# Design review of a nanobody against a Pseudanabaena cinerea nucleotidyltransferase domain-containing protein

Target sequence: MESKVLLQRIKEIVYEIEPTAQIFLYGSRARANARPDSDWDILILVDGVVNPSRRDRLRHQIYEIEWETGEVICSIIRSRQEWNTPRFQQTPFSKSIEKEAILL

Starting nanobody sequence: QVQLVETGGGLVQPGGSLRLSCTASGFTSNTSFMTWYRQAPGKQRELVAVIFVKTGNTNYTDSVRGRFTISRDNTKNMVYLQMNSLKPEDTAVYYCNVGSSSSWGQGTQVTVSS

Computed backbone of the complex, before any changes:
């Protein structure tokens, strides 16, 4: 599947459930050095508490895209508020996002 | 608690330029990024640009890349959007957002008339 079509599909599905979400593409696809079979790594920031039910609703929709396309989509769902704390901003993952991620 | 005020919108001819400003009050200094969104009538709010606070790295949606520039004031929690080569499809209400808050201001209207 063409990259722009897949990413647009992910945006649409996520925004139906979480209209204020912010979605980042990271990893090899963001670095422009992905192989054709590389995973799609996304970070989804949402407002408020990320409980298991809320996370599972998003992941179910992403799973449906994986079924339809044969692509592997690795999603991380985090609270926007928690992400912006000093604790999270000091992690290697947060620094990697700041360095290379593409906002969708 | 966080209040966002967008200014700088207006009516402009195609090919023209505008500079939008966002002032955040009640803002905490620990946000990791600041953004501009826009919303045209009947459409969903779409992301336009992001700037990461610590690195200054920026990214843009494809439709504005090369025409718009996001920047921030290092001494204050202010963010700007320089918009050049404006097109009718850029007509929208523009909103800023800070990554630590889901609060929205009233936005600033940009109208590009043909």
């Amino acid at each position: 599947m063409e990259s722009k079509v897949l990413l647009q599909r992910i945006k649409e599905i996520v925004y139906e459930i979480e209209p204020t979400a912010q979605i980042f593409l990271y990893g090899s696809r963001a670095r422009a050095n992905a192989r054709p079979d590389s995973d799609w790594d996304i970070l989804i920031l949402v407002d408020g508490v990320v409980n298991p039910s809320r996370r599972d609703r998003l992941r179910h929709q992403i799973y449906e895209i994986e079924w339809e396309t044969g692509e592997v989509i690795c999603s991380i769902i985090r609270s926007r508020q928690e992400w912006n704390t000093p604790r999270f901003q000091q992690t290697p993952f947060s620094k990697s996002i700041e360095k290379e991620a593409i906002l969708l | 608690q966080v209040q966002l005020v967008e200014t700088g919108g207006g009516l402009v001819q195609p090919g023209g330029s505008l500079r939008l400003s966002c002032t955040a009050s009640g803002f905490t200094s620990n946000t990791s990024f600041m953004t501009w969104y826009r919303q045209a009538p009947g459409k969903q709010r779409e992301l336009v640009a992001v700037i990461f606070v610590k690195t200054g790295n920026t990214n843009y949606t494809d439709s504005v890349r090369g025409r718009f520039t996001i920047s921030r004031d290092n001494t204050k929690n202010m963010v700007y959007l320089q918009m050049n080569s404006l097109k009718p499809e850029d007509t929208a209400v523009y909103y800023c957002n800070v990554g630590s808050s889901s609060s929205w201001g009233q936005g600033t209207q940009v109208t590009v008339s043909s």

Residues are numbered sequentially along each chain, without an antibody numbering scheme. The site on the target included the strand residues Gln22, Phe24 and Leu45, the helical residues Asn84, Gln89, Glu98 and Lys99, and the loop residues Asp47, Ile102 and Leu103. The starting nanobody met it with all three CDR loops and part of its framework. All structures and outcomes here were computed rather than measured, so even plausible effects on binding remain predictions.

1. The first candidate was Asn30Ser/Phe52Val/Ser101Glu. In the starting nanobody, Asn30 in CDR1 hydrogen-bonded to target Asn84 and Gln89, Phe52 in CDR2 lay against target Phe24 and Glu98, and Ser101 in CDR3 grazed target Arg80. The modelled interface deteriorated sharply, and no reliable pose emerged. Lost aromatic packing was one possible cause, but the three effects could not be separated.

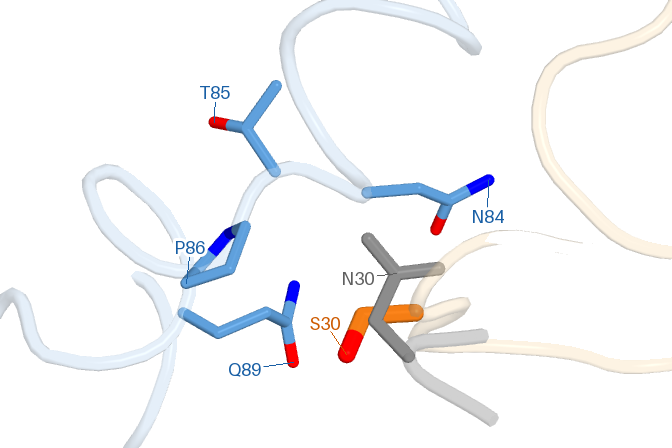
Asn30Ser is shown with the old side chain in gray, the new one in orange, and target Asn84, Thr85, Pro86 and Gln89 in blue. Throughout, dashed lines are the polar contacts of just the one model drawn; only those that persist from model to model count as bonds in the text.

2. Asn30Ser alone shortened the side chain that bonded to the backbone of target Asn84. The modelled interface was essentially unchanged, and the starting design remained the running best. Serine only brushed target Asn84, Pro86 and Gln89. The asparagine's bonds therefore seemed dispensable, which cast suspicion on the other two substitutions in candidate 1.

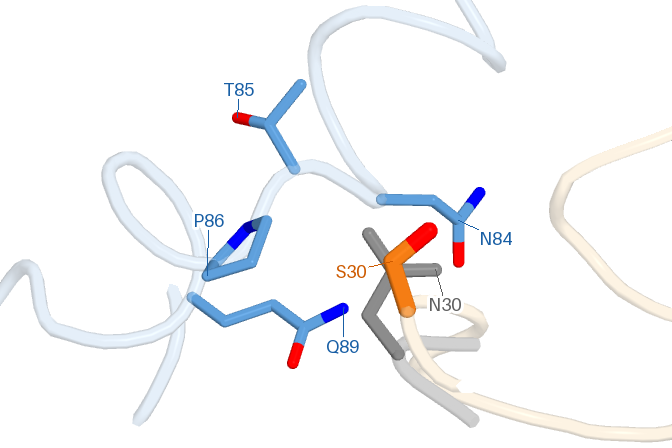
Asn30Ser appears beside target Asn84, Pro86 and Gln89.

3. Thr31Gly/Phe33Trp/Lys54Thr altered CDR1 and CDR2. Binder Phe33 had rested on target Gln22, Phe24 and Leu45, while Thr31 lightly touched target Asn84 and Gln89, and Lys54 just reached target Glu98. With these changes the modelled interface deteriorated. The nanobody could not be placed with confidence, so crowding by the larger tryptophan was only a conjecture.

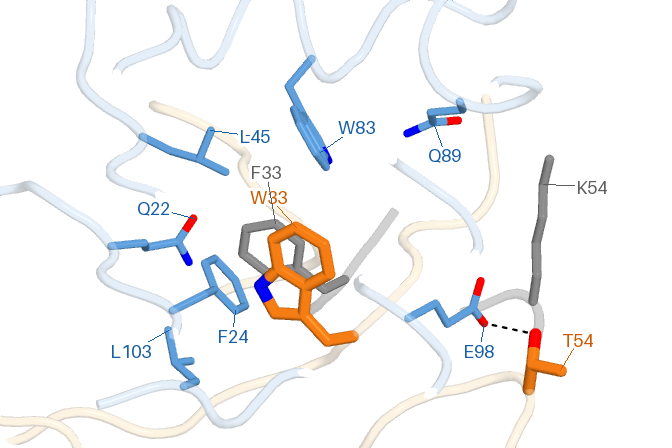
Phe33Trp and Lys54Thr are shown with target Gln22, Phe24, Leu45 and Glu98.

4. Ser32His/Thr35Lys/Gly99Arg enlarged three binder residues. Ser32 in CDR1 had hydrogen-bonded to target Asn84 and contacted target Gln89, Thr35 had grazed target Gln22, and the backbone of Gly99 in CDR3 had bonded to target Asn84. A large deterioration of the modelled interface followed, with no dependable pose. Space around target Asn84 may have been too tight, though no single substitution could be blamed.

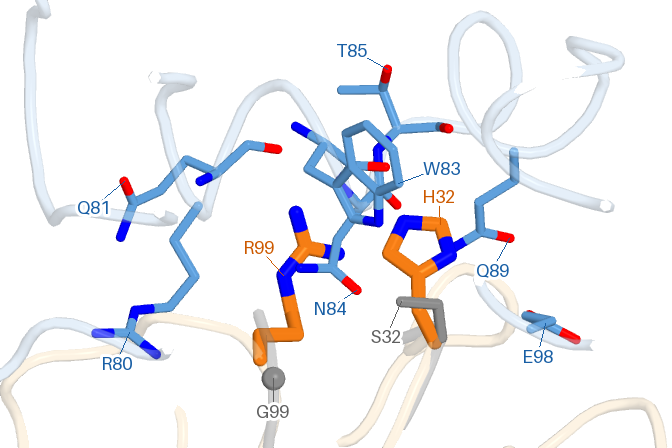
Ser32His and Gly99Arg are laid onto the earlier design's pose, near target Arg80, Asn84 and Gln89.

5. Ser100Met replaced a CDR3 serine that sat against target Asn84. The modelled interface deteriorated. Methionine's contacts could not be established, but its long, nonpolar side chain may have suited this polar spot less well than serine did.

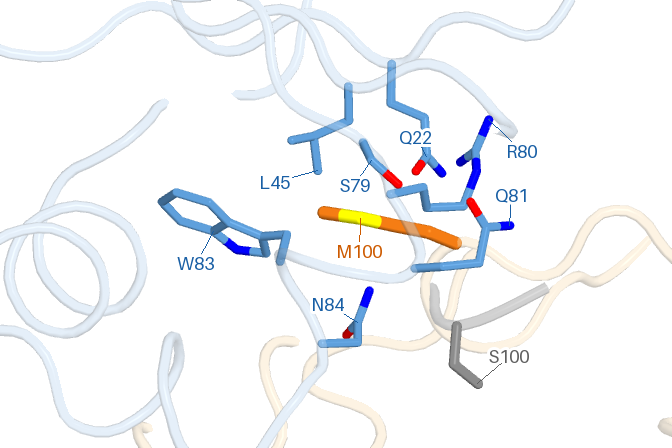
Ser100Met is superimposed on the earlier design's pose, with target Arg80, Gln81, Trp83 and Asn84.

6. Lys54Tyr put an aromatic ring where the CDR2 lysine had made slight contact with target Glu98. Here the modelled interface deteriorated severely, leaving the pose uncertain. A flexible, positive side chain plausibly suited the neighbourhood of that glutamate better than a rigid, neutral ring.

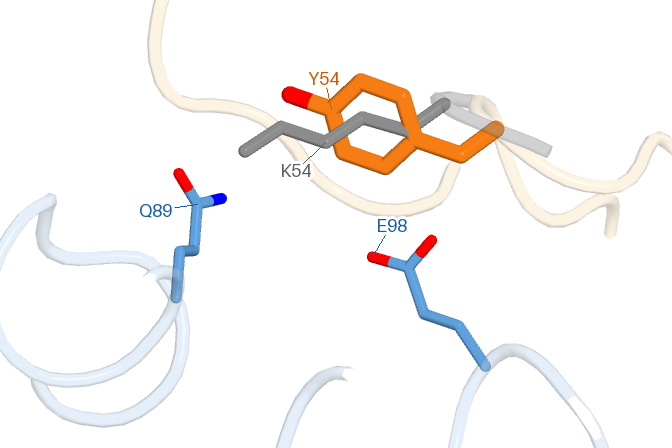
Lys54Tyr is drawn with target Gln89 and Glu98.

7. Thr55Ile/Gly99Ser/Ser102Thr was also made on the starting design. Binder Thr55 in CDR2 had grazed target Glu98, while in CDR3 Gly99 bonded through its backbone to target Asn84 and Ser102 leaned on target Asp47. The modelled interface improved, and this candidate became the running best. Ile55 packed against target Glu98 and Lys99, Ser99 added a side-chain bond to target Asn84, and Thr102 stayed on target Asp47. Binder Ser32 lost its side-chain bond to target Asn84 and its packing against target Gln89. The added contacts probably outweighed these losses, but the credit belonged to the set.

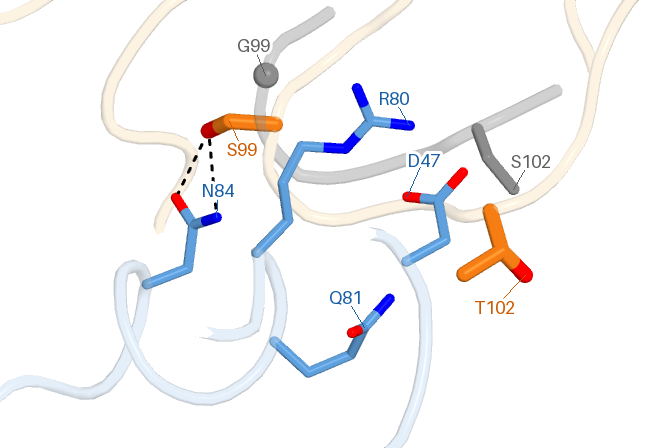
Gly99Ser and Ser102Thr appear with target Asp47, Arg80, Gln81 and Asn84.

8. Ile55Lys introduced a charge where the isoleucine lay against target Glu98 and Lys99. The modelled interface deteriorated greatly, and no trustworthy placement was found. Although lysine can pair with glutamate, the loss of compact, branched packing or repulsion from target Lys99 may have mattered more.

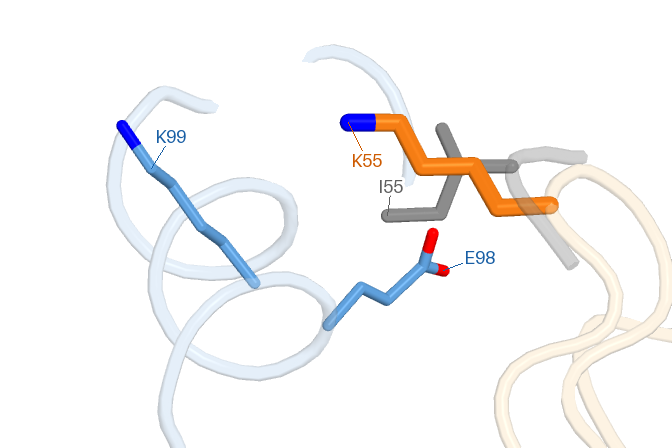
Ile55Lys is shown beside target Glu98 and Lys99.

9. Ser32Val/Asn59Val/Ser99Met made three polar binder residues hydrophobic. Both serines had hydrogen-bonded to target Asn84, and Asn59 in CDR2 had contacted target Ile102. The result was a steep deterioration of the modelled interface, without a credible pose. Methionine could not reproduce the hydroxyl bond of Ser99, which may have contributed.

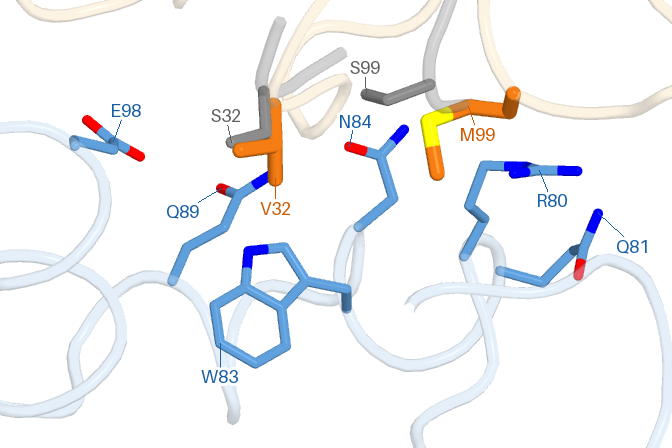
Ser32Val and Ser99Met are drawn among target Arg80, Gln81, Asn84 and Gln89.

10. Ile55Asn/Asn59Val/Thr102Ile changed the binder residues resting on target Glu98 and Lys99, on target Ile102 and on target Asp47, respectively. The modelled interface deteriorated markedly. The pose was too uncertain for contacts to explain why, and Asn59Val, though shared with candidate 9, was not isolated in either.

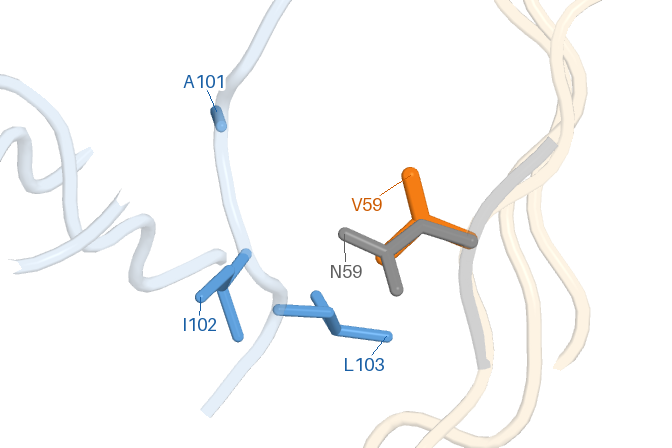
Asn59Val appears with target Ala101, Ile102 and Leu103.

11. Asn59Trp placed a large ring system where the asparagine had met target Ile102. This substitution alone made the modelled interface deteriorate sharply, and no firm pose remained. Together with the valine candidates, it suggested that the position preferred a modest polar side chain despite its hydrophobic neighbour.

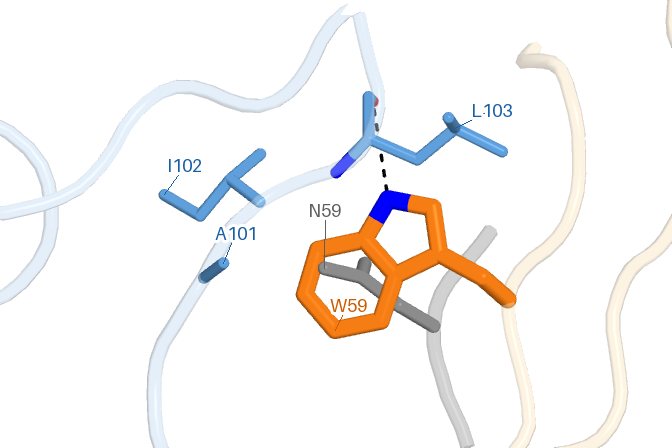
Asn59Trp is shown near target Ala101, Ile102 and Leu103.

12. Phe33Leu removed the CDR1 ring that, in the running best, lay on target Gln22 and Leu45. The modelled interface improved greatly, making this the new running best. Leucine itself only skimmed target Gln22, Leu45, Trp83 and Asn84. Nearby, binder Ser32 recovered its side-chain bond to target Asn84 and its packing against target Gln89. The backbone bond of binder Asn30 switched from target Gln89 to Asn84, while binder Ser99 lost its backbone bond to target Asn84. The smaller residue probably helped indirectly, by letting its neighbours settle against the target.

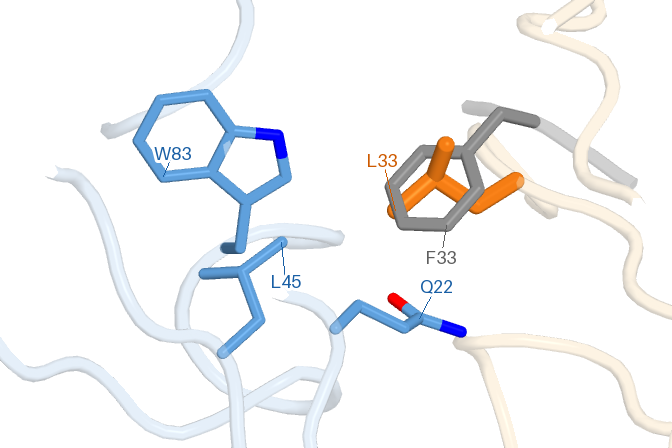
Phe33Leu is drawn with target Gln22, Leu45 and Trp83.

13. Lys54Arg kept the charge of a binder residue that by then hydrogen-bonded to target Gln89. The modelled interface held about level, so the running best retained lysine. Arginine bonded to both the backbone and side chain of target Gln89, formed a salt bridge with target Glu98, and packed against both residues and target Lys95. The nearby positive charge of that lysine may have offset the gains.

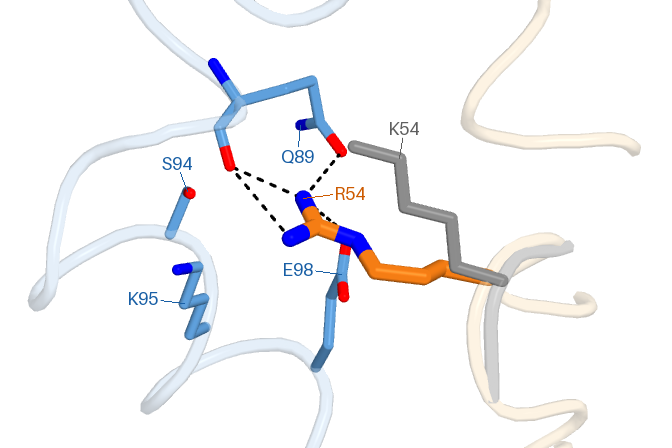
Lys54Arg appears among target Gln89, Ser94, Lys95 and Glu98.

14. Asn30Ser/Ile55Thr/Ser99Gly/Thr102Ser combined a CDR1 change with three reversions. Binder Asn30 had a backbone bond to target Asn84, and Ile55 lay on target Glu98 and Lys99. Binder Ser99 contacted target Arg80 and bonded to target Gln81 and Asn84, while Thr102 touched target Asp47 and Gln81. The modelled interface deteriorated heavily. Ser30 merely grazed target Gln89, Gly99 made only a backbone bond to target Asn84, and Ser102 lost target Asp47. Thr55 bonded to the backbone of target Glu98, and binder Lys54 and Ser100 gained packing, but these apparently could not compensate for the losses.

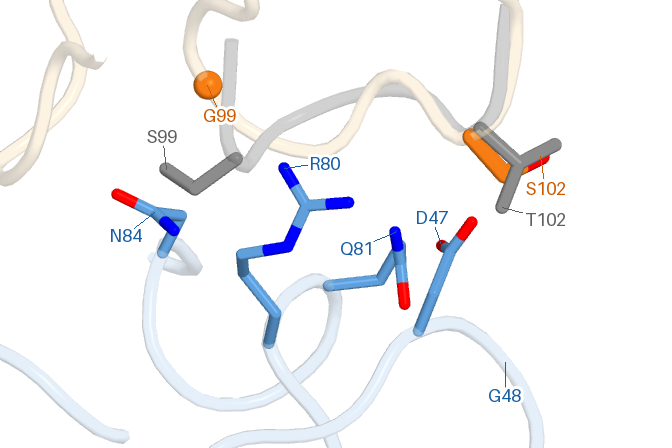
Ser99Gly and Thr102Ser are shown with target Asp47, Arg80, Gln81 and Asn84.

15. Phe52Trp/Ile55Asn/Ser99Leu involved CDR2 and CDR3. Binder Phe52 had nestled against target Phe24, Ile97 and Glu98, Ile55 against target Glu98 and Lys99, and Ser99 among target Arg80, Gln81 and Asn84. There was a large deterioration in the modelled interface, and no convincing pose. Excess bulk at binder position 52 or 99 was a possible reason, as was lost packing at 55.

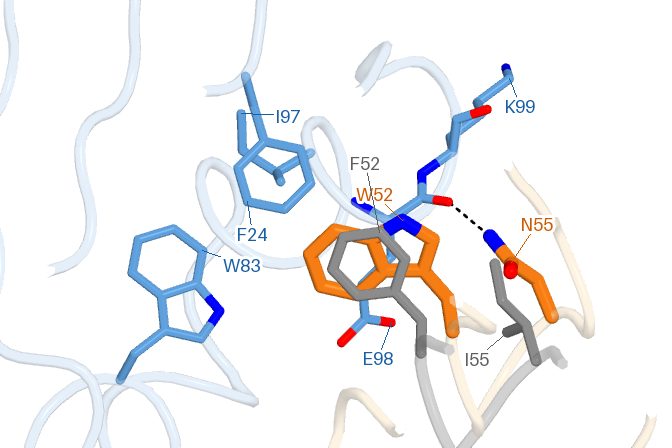
Phe52Trp and Ile55Asn are drawn with target Phe24, Ile97, Glu98 and Lys99.

16. Ser101Pro replaced a CDR3 residue whose backbone hydrogen-bonded to target Gln81. The modelled interface deteriorated severely. Proline lay against target Asp47 instead, and other bonds vanished: binder Asn30 to target Asn84, binder Tyr37 to target Gln22, and binder Ser99 to target Gln81. Proline restricts the backbone and lacks an amide hydrogen, so it may have reshaped the loop and shifted the nanobody.

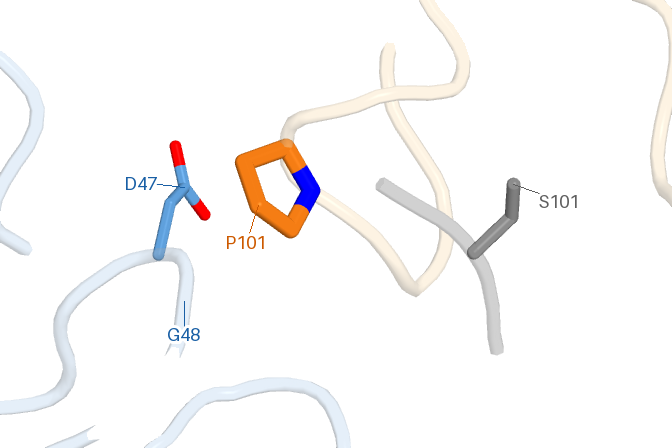
Ser101Pro is shown near target Asp47 and Gly48, with the old binder laid onto the new pose.

17. Asn30Ser/Lys54Arg/Ile55Thr/Gly56Ser centred on CDR2. Binder Asn30 and Lys54 had bonded to target Asn84 and Gln89, respectively, Ile55 had rested on target Glu98 and Lys99, and binder Gly56 had no consistent target contact. The modelled interface improved, and the candidate became the running best. Ser30 kept the backbone bond to target Asn84. Arg54 bonded to target Gln89 and formed a salt bridge with target Glu98, whose backbone bonded to Thr55. Ser56 found no steady partner, and binder Phe52 lost its packing against target Ile97. Arginine and threonine may have worked together around target Glu98, although neither was isolated as the cause. Since Asn30Ser and Ile55Thr also appeared in candidate 14, its CDR3 reversions became the likelier source of that deterioration.

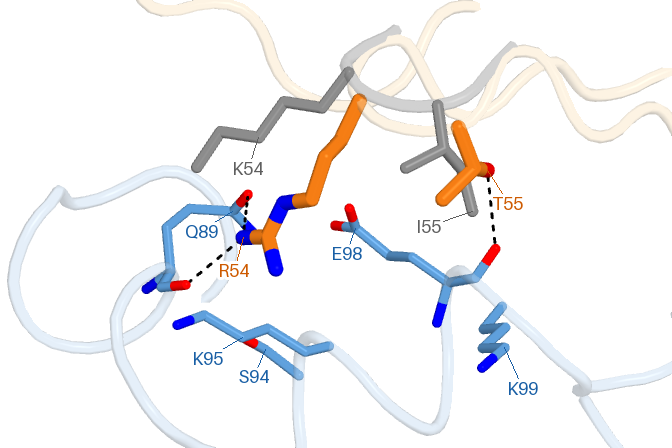
Lys54Arg and Ile55Thr appear with target Gln89, Lys95, Glu98 and Lys99.

Candidate 17 was the best design overall, with a confidently predicted interface that was greatly improved over the start. It carried Asn30Ser/Phe33Leu/Lys54Arg/Gly56Ser/Gly99Ser/Ser102Thr, position 55 having returned to its original threonine.

Final nanobody sequence: QVQLVETGGGLVQPGGSLRLSCTASGFTSSTSLMTWYRQAPGKQRELVAVIFVRTSNTNYTDSVRGRFTISRDNTKNMVYLQMNSLKPEDTAVYYCNVSSSTSWGQGTQVTVSS

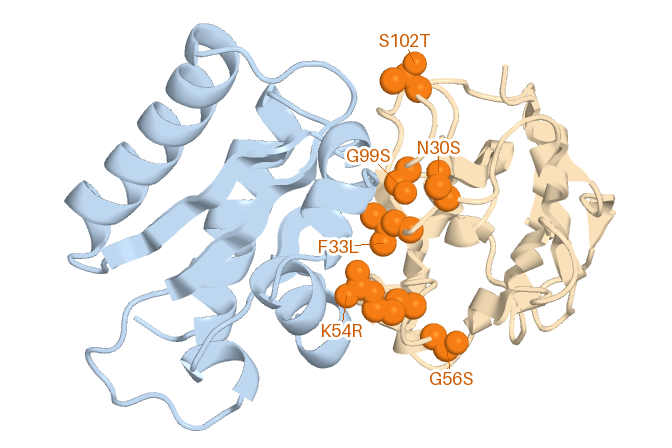
The whole final complex is shown with the target in pale blue, the binder in pale orange, and the side chains that differ from the start as orange spheres.

The predictions favored small polar binder residues around target Arg80, Gln81, Asn84 and Asp47: serines at 32, 99, 100 and 101, and threonine at 102. The clearest single gain came from leucine in place of phenylalanine at binder position 33. Around target Glu98, they favored a CDR2 with phenylalanine at 52, a flexible positive side chain at 54, and a compact, branched threonine or isoleucine at 55. Binder Asn57 and Asn59 bonded to the target backbone, Tyr37 bonded to target Thr20, Gln22 and Arg80, and binder Leu47 and Val50 covered target Leu103, although of these five only Asn59 was varied.

Taken singly, the predictions disfavored tyrosine at binder position 54, lysine at 55, tryptophan at 59, methionine at 100 and proline at 101. They also weighed against replacing Phe52 or going larger than serine at 32 or 99, but that evidence came only from combined substitutions.